Refining a nanobody against a Shewanella DUF3081 protein

The starting design was a 126-residue nanobody modelled against a DUF3081 domain-containing protein from Shewanella colwelliana. All structures and binding effects here are computed estimates that only experiments could confirm.

Target sequence: METQIKFTKALLAYSRVTHCGEKTARGYQFNDVEVWADFDGYTCYMQSGGVTLTLLFHGKFLLEYDSRDKLKRFIRQLDKLAH

Starting nanobody: EVQLLESGGGLVQAGDSLRLSCAASGRTYSVLVMGWFRQAPGKEREFVAAIMTIFGPTYYADSVKGRFTISRDNAKNTVYLQMNSLKPEDTAIYYCAAGSTSDPEEWVNEDAYDYWGQGTQVTVSS

Backbone model:
């Protein structure tokens, strides 16, 4: 499941939310996906439906989720945003 | 769907500085890397510098390290190439390029870039 997330696709989705979304207190939101970065920009976050994707500047990522169904929905949202 | 507009080229003397600009418009959210290539008369086009649009890592060709600096203004979707200590061998048409790859090893290859500007001439006289 987690191996279906590609770093480049996640970055494209992140970019879509920052360009097309509305500003929030900590970042941007487009539909039910929120993205933000730490203050120096080396770590980026994407969150939707109880799933958090952490994108690290060296091309690594971390996932936090509590069910396979939530992760599947999150991956579909990444695919839509990156298209 | 992405348009790139270069500016800032010109004729300068050896040792001078020059700053190139490249403004991106259109579907700019699809751009993850922006770079500069150059082509001198009678030579193949070569990689100069690239910058990632997220996080901000930069890469430089060995021939320009320490003299050229690539930077980006996120609010303007614009990339700059500050060229210092210019030499006659820097004379070329400079092209701005944009692509959607996040792998720095690919940034030196023209195939990584889907969109190209028309180029701006830089001429360095001795």
């Amino acid at each position: 499941m987690e191996t279906q997330i590609k770093f480049t696709k996640a970055l494209l989705a992140y970019s879509r939310v920052t360009h097309c979304g509305e500003k929030t207190a900590r970042g941007y939101q487009f539909n039910d996906v929120e993205v933000w970065a730490d203050f120096d920009g080396y770590t980026c976050y994407m969150q939707s439906g109880g799933v958090t994707l952490t994108l690290l500047f060296h091309g690594k990522f971390l996932l936090e989720y509590d069910s396979r169904d939530k992760l599947k929905r999150f991956i579909r949202q990444l695919d839509k945003l990156a298209h | 769907e992405v348009q790139l507009l270069e500016s800032g080229g010109g004729l300068v003397q050896a040792g001078d500085s020059l700053r190139l600009s490249c403004a991106a418009s259109g579907r700019t959210y699809s751009v993850l890397v922006m770079g500069w290539f150059r082509q001198a008369p009678g030579k193949e086009r070569e990689f100069v510098a690239a910058i990632m649009t997220i996080f901000g890592p930069t890469y430089y060709a060995d021939s320009v390290k320490g003299r050229f600096t690539i930077s980006r203004d996120n609010a303007k979707n614009t990339v700059y190439l500050q060229m210092n200590s210019l030499k006659p061998e820097d004379t070329a048409i400079y092209y701005c390029a944009a692509g959607s790859t996040s792998d720095p090893e690919e940034w030196v290859n023209e195939d990584a870039y889907d969109y190209w500007g028309q180029g701006t001439q830089v001429t360095v006289s001795s």

Numbering runs sequentially along each chain, not by an antibody scheme. The nanobody's CDR1 lay along a target helix, with Tyr29 against its Ser15, Arg16, His19 and Cys20, and Leu32 against its Leu11 and Leu12. From CDR2, Ile54 touched the target's Leu11 and Tyr14, while Phe55 sat between that helix and the neighbouring strands and loops. In CDR3, Ser102 hydrogen-bonded to the target's Thr8. Each mutant was made from the best design so far, the working design, and compared with it.

The first mutant swapped threonine 28 to serine, serine 30 to alanine and serine 102 to glycine. Thr28 and Ser30 had only grazed the target's His19 and Leu12, whereas Ser102 had bonded to its Thr8. Predicted affinity came out behind the working design. The light contacts persisted, but glycine has no hydroxyl, and the lost hydrogen bond was a plausible cost.

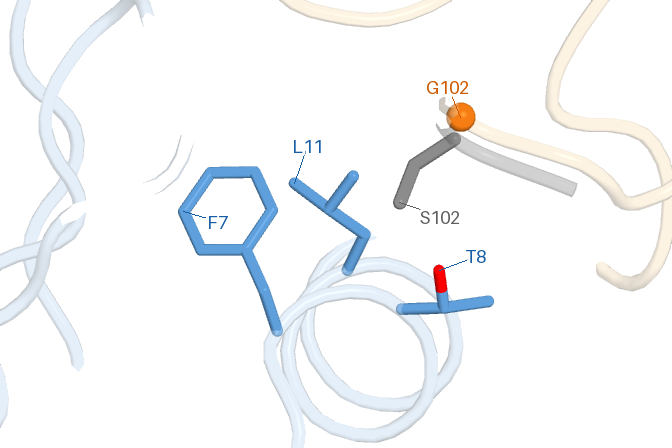
Serine 102 to glycine beside the target's Phe7, Thr8 and Leu11, with the old side chain gray, the new orange and target residues blue. Only one of the repeated predictions is pictured each time, with dashes for its possible hydrogen bonds; some don't hold up in repeat predictions, and the text doesn't count them.

The next mutant paired threonine 28 to serine with tyrosine 29 to aspartate, removing the ring that lay along the target helix. In the model, it roughly matched the working design and was not kept. Asp29 retained the backbone hydrogen bond to the target's Ser15 and formed a salt bridge with its Arg16. That gain may have been offset by lost ring packing and by the binder's Arg27 now lying near the like-charged Arg16.

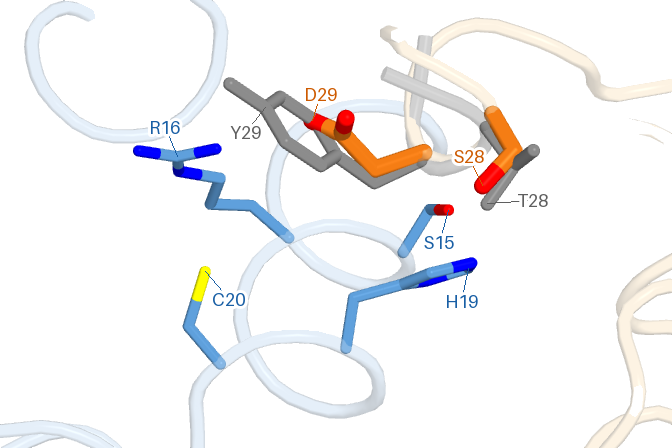
Tyrosine 29 to aspartate and threonine 28 to serine, with the target's Ser15, Arg16, His19 and Cys20.

Phenylalanine 55 to asparagine was tried with serine 102 to phenylalanine. Besides Ser102's hydrogen bond, this touched the pocket around Phe55, formed by the target's Phe7, Leu11, Tyr42, Thr43, Cys44, Leu55, Leu56 and Phe57. Predicted affinity sank far below the working design, and no reliable pose emerged. A small polar amide probably suited this largely hydrophobic pocket poorly, though the bulk added at 102 could have contributed.

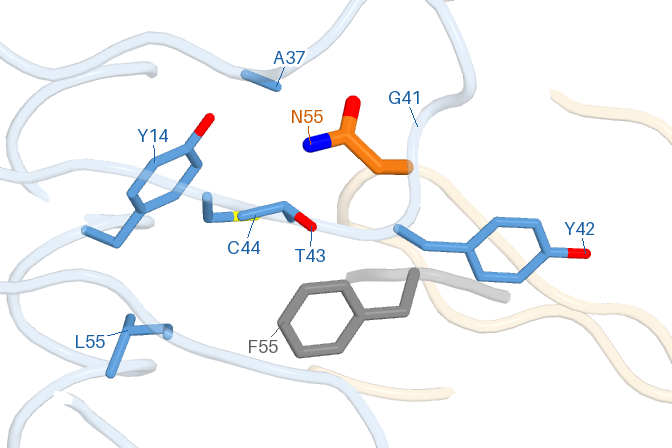
Phenylalanine 55 to asparagine among the target's Tyr14, Tyr42, Cys44 and Leu55.

The same pocket residue and Thr8 partner were then changed by phenylalanine 55 to tryptophan and serine 102 to asparagine. These swaps impaired computed binding. Trp55 kept most pocket contacts and hydrogen-bonded to the backbone of the target's Gly41, while Asn102 still bonded to Thr8 and also touched the target's Phe7 and Leu11. The contacts did not explain the decline, although the larger ring may have fitted less comfortably.

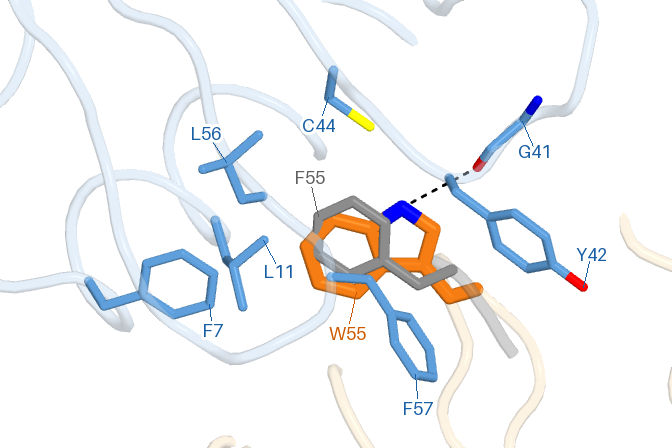
Phenylalanine 55 to tryptophan with the target's Phe7, Leu11, Gly41 and Tyr42.

Threonine 28 to aspartate, at the fringe near the target's His19, came with serine 102 to threonine, at the bond to its Thr8. Predicted affinity trailed the working design. Asp28 remained peripheral, and Thr102 traded the hydrogen bond for packing on the target's Leu11. Either that trade or the new charge could have been responsible.

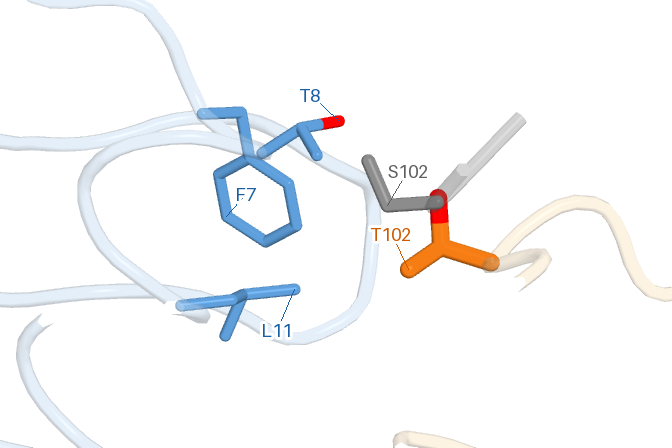
Serine 102 to threonine near the target's Phe7, Thr8 and Leu11.

Leucine 32 to alanine and phenylalanine 55 to histidine altered two side chains that both rested on the target's Leu11. The mutant was predicted to underperform the working design badly, and it had no dependable pose. Shortening one hydrophobic group while making the other polar probably left too little to hold the interface together.

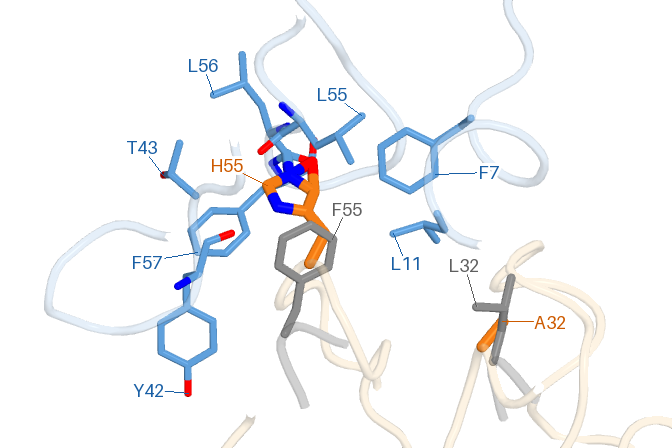
Phenylalanine 55 to histidine and leucine 32 to alanine, with the target's Phe7, Leu11, Tyr42 and Phe57.

Serine 100 to glutamine was combined with serine 102 to threonine. Ser100 had only brushed the target's Thr8 and Leu12, while Ser102 held the hydrogen bond. Predicted affinity rose, and this mutant became the working design. Gln100 packed on the target's Leu12 and Thr102 on its Leu11. Since Thr102 had also appeared in a losing mutant, glutamine's longer reach was an attractive explanation, but it was never tested alone.

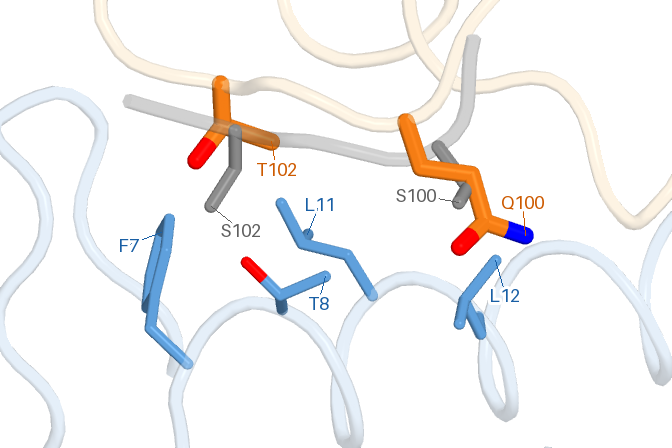
Serine 100 to glutamine and serine 102 to threonine along the target's Phe7, Thr8, Leu11 and Leu12.

Isoleucine 54 to methionine and phenylalanine 55 to tyrosine changed the residue against the target's Leu11 and Tyr14, together with its neighbour in the pocket. The swaps severely impaired modelled binding. Met54 additionally reached the target's Ser15, but Tyr55 lost the target's Thr43, Leu55, Leu56 and Phe57. A hydroxyl is costly to bury without a partner and may have kept the ring from seating fully.

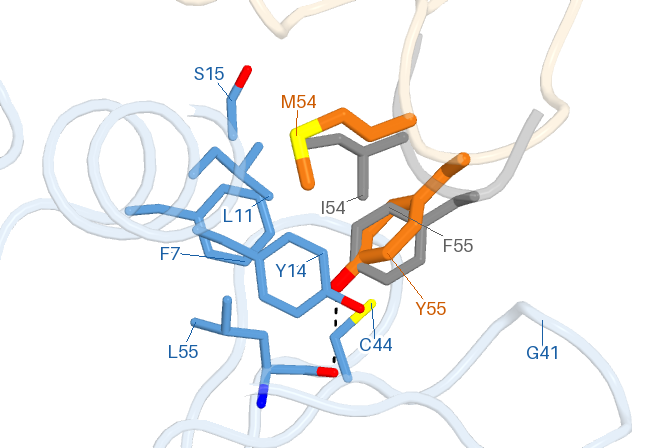
Isoleucine 54 to methionine and phenylalanine 55 to tyrosine, with the target's Leu11, Tyr14, Cys44 and Leu55.

Another mutant swapped arginine 27 to leucine, tyrosine 29 to arginine and threonine 102 to aspartate. In the working design, Arg27 hydrogen-bonded to the backbone of the target's His83, Tyr29 lay along the helix and Thr102 touched the target's Leu11. Computed affinity came out far behind, with no trustworthy pose. Arg29 may have repelled the target's Arg16, and Asp102 would have put a charge beside a hydrophobic surface.

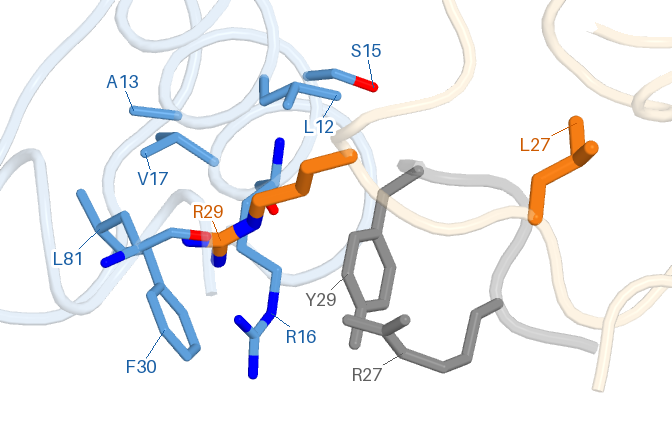
Tyrosine 29 to arginine and arginine 27 to leucine, laid onto the earlier design's pose near the target's Leu12, Ser15 and Arg16.

Tyrosine 29 to aspartate returned with isoleucine 54 to leucine, replacing the helix contacts around the target's Arg16 and Tyr14. This mutant was predicted to bind far more weakly than the working design. Asp29 again formed its salt bridge, with Arg27 close by, but the binder's Phe55 lost the target's Phe7, Thr43 and Leu55. Because Asp29 had been tolerated in an earlier background, Leu54's different branching was the likelier cause, perhaps by displacing the adjacent ring.

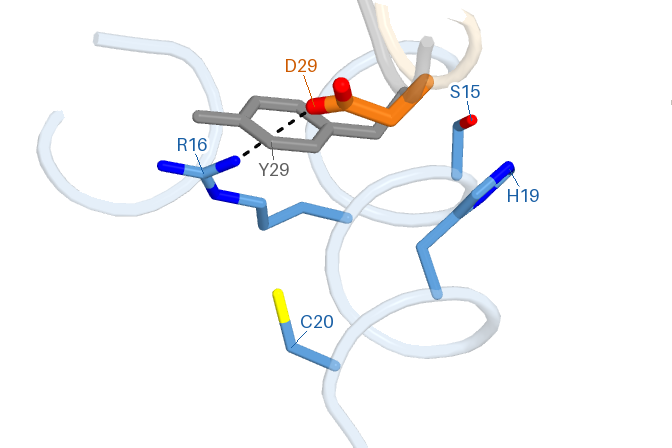
Tyrosine 29 to aspartate beside the target's Ser15, Arg16, His19 and Cys20.

Phenylalanine 55 to leucine, in the pocket, accompanied glutamine 100 to alanine, against the target's Leu12. Predicted affinity fell below the working design. The new leucine no longer reached the target's Leu55, Leu56 or Phe57, and Ala100 gave up Leu12. Both side chains were probably too short for their sites.

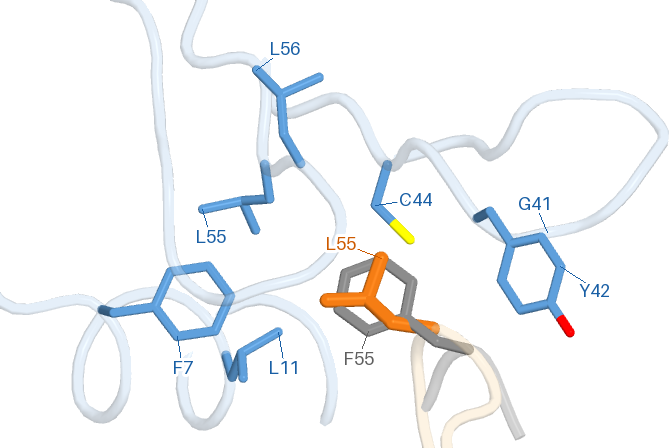
Phenylalanine 55 to leucine among the target's Phe7, Leu11, Tyr42 and Cys44.

Leucine 32 to isoleucine, isoleucine 54 to valine and phenylalanine 55 to leucine reshaped the cluster around the target's Leu11. Together they greatly impaired computed binding. Ile32 and Val54 kept their partners, but the leucine at 55 lost the target's Tyr42, Leu55, Leu56 and Phe57. A new backbone hydrogen bond from the binder's Gly56 to the target's Gly41 did not compensate, suggesting that shape mattered as well as hydrophobicity.

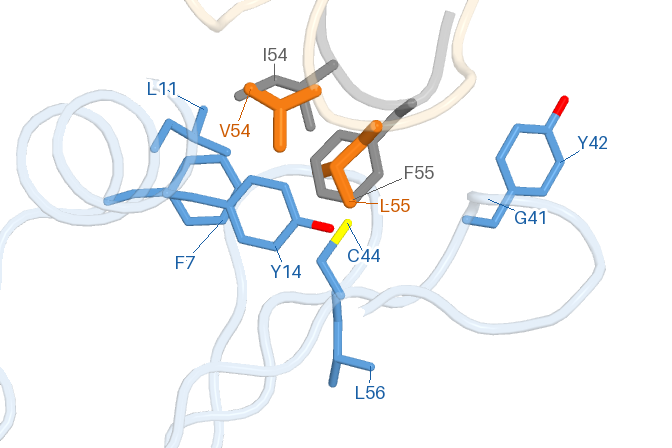
Phenylalanine 55 to leucine and isoleucine 54 to valine, with the target's Phe7, Leu11, Tyr14 and Tyr42.

Glycine 56 to proline and proline 57 to glycine exchanged two CDR2 residues that had no steady target contact. Modelled affinity came out ahead, and the mutant became the working design. Pro56 packed on the target's Gly41 and Tyr42, while the binder's Met52 and Ile54 gained the target's Phe57 and Ser15, respectively. Contacts with the target's Cys20 and Thr43 lapsed. Moving the proline added packing and may also have stiffened the loop beside Phe55.

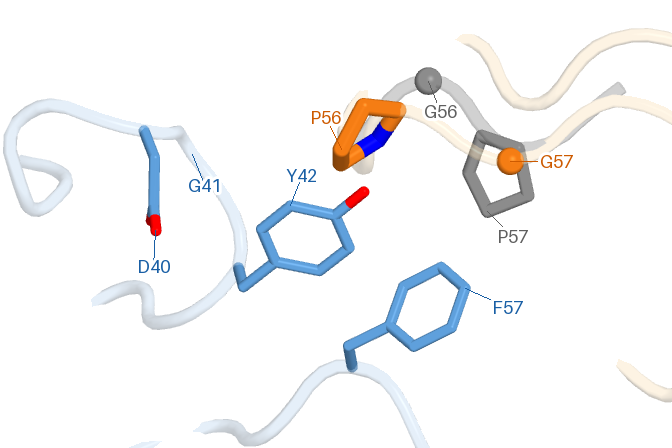
Glycine 56 to proline and proline 57 to glycine near the target's Asp40, Gly41, Tyr42 and Phe57.

Leucine 32 to threonine and phenylalanine 55 to lysine replaced the residue on the target's Leu11 and Leu12 and the ring in its pocket. The mutant was predicted to underperform the working design by a wide margin and found no convincing pose. Burying lysine's charge was probably costly, and threonine offered less hydrophobic surface than leucine.

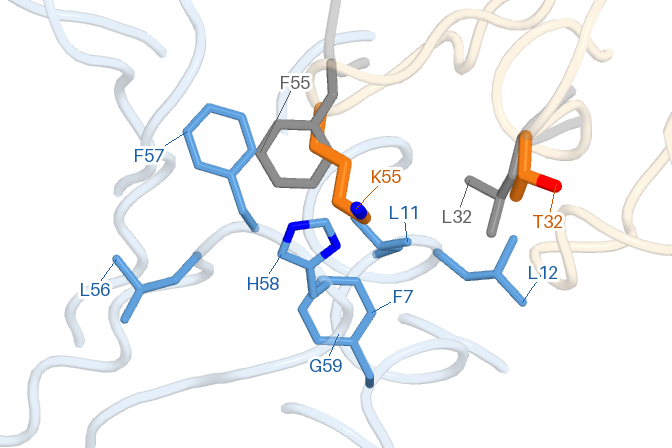
Phenylalanine 55 to lysine and leucine 32 to threonine, with the target's Phe7, Leu11, Leu12 and Phe57.

Leucine 32 to isoleucine, on the target's Leu11 and Leu12, was paired with proline 56 to lysine, on its Gly41 and Tyr42. Predicted affinity dropped below the working design. Ile32 kept its partners, and Lys56 added packing on the target's Asp40 and a backbone hydrogen bond to Gly41, though no salt bridge. These gains left the result unexplained, but losing proline's rigidity was one possibility.

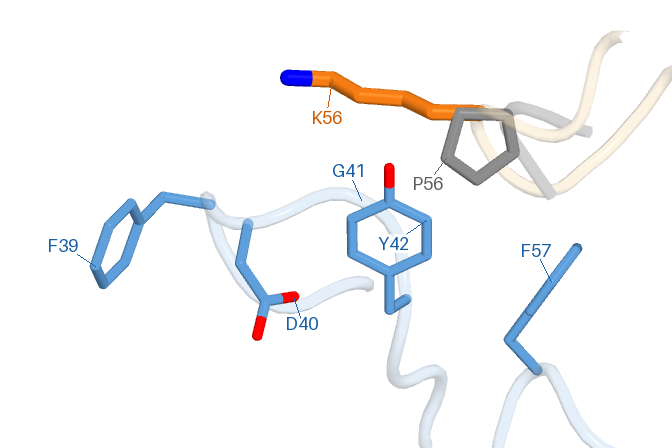
Proline 56 to lysine beside the target's Asp40, Gly41, Tyr42 and Phe57.

Serine 30 to leucine came with threonine 101 to alanine and aspartate 114 to alanine. Ser30 had skimmed the target's Leu12, and the other two had no steady contact. The swaps boosted computed binding and were kept. Leu30 still only skimmed Leu12 and neither alanine engaged the target, so the contacts offered no explanation.

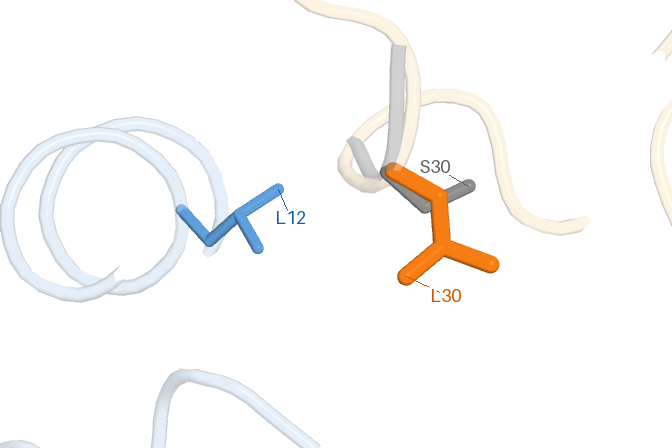
Serine 30 to leucine near the target's Leu12.

That mutant was the best design overall, predicted to bind far better than the start, with a confidently modelled interface. It carried Leu30, Pro56, Gly57, Gln100, Ala101, Thr102 and Ala114, and its unchanged framework Asn77 hydrogen-bonded to the target's His19.

Final nanobody: EVQLLESGGGLVQAGDSLRLSCAASGRTYLVLVMGWFRQAPGKEREFVAAIMTIFPGTYYADSVKGRFTISRDNAKNTVYLQMNSLKPEDTAIYYCAAGQATDPEEWVNEDAYAYWGQGTQVTVSS

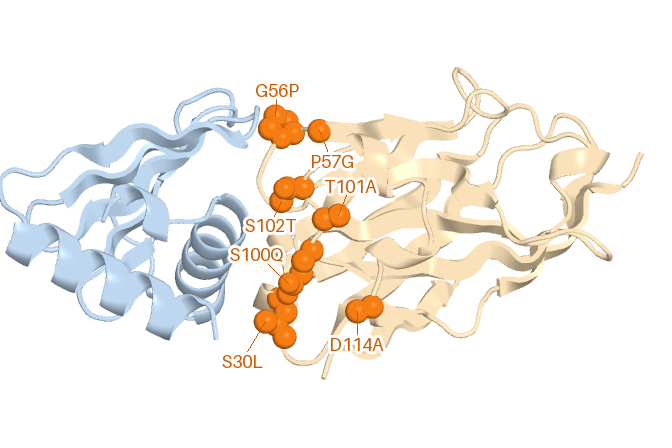
The whole final complex, with the target pale blue, the binder pale orange and side chains that differ from the start as orange spheres.

The predictions favored a binder built around Phe55, an uncharged ring filling the hydrophobic pocket, supported by Leu32 and Ile54 on the target helix. Every mutant that changed one of these fared worse, though always with other swaps present. Binder position 29 accommodated tyrosine, or in one background aspartate, with its backbone bonded to the target's Ser15. The gains came around this core, in mutants with proline at 56 against the target's Gly41 and Tyr42, glutamine at 100 reaching its Leu12, or peripheral swaps of unclear mechanism. The models argued against polar, charged, smaller or larger replacements at 55, against trimming or reshaping its hydrophobic neighbours, and, more tentatively, against positive charge facing the target's Arg16.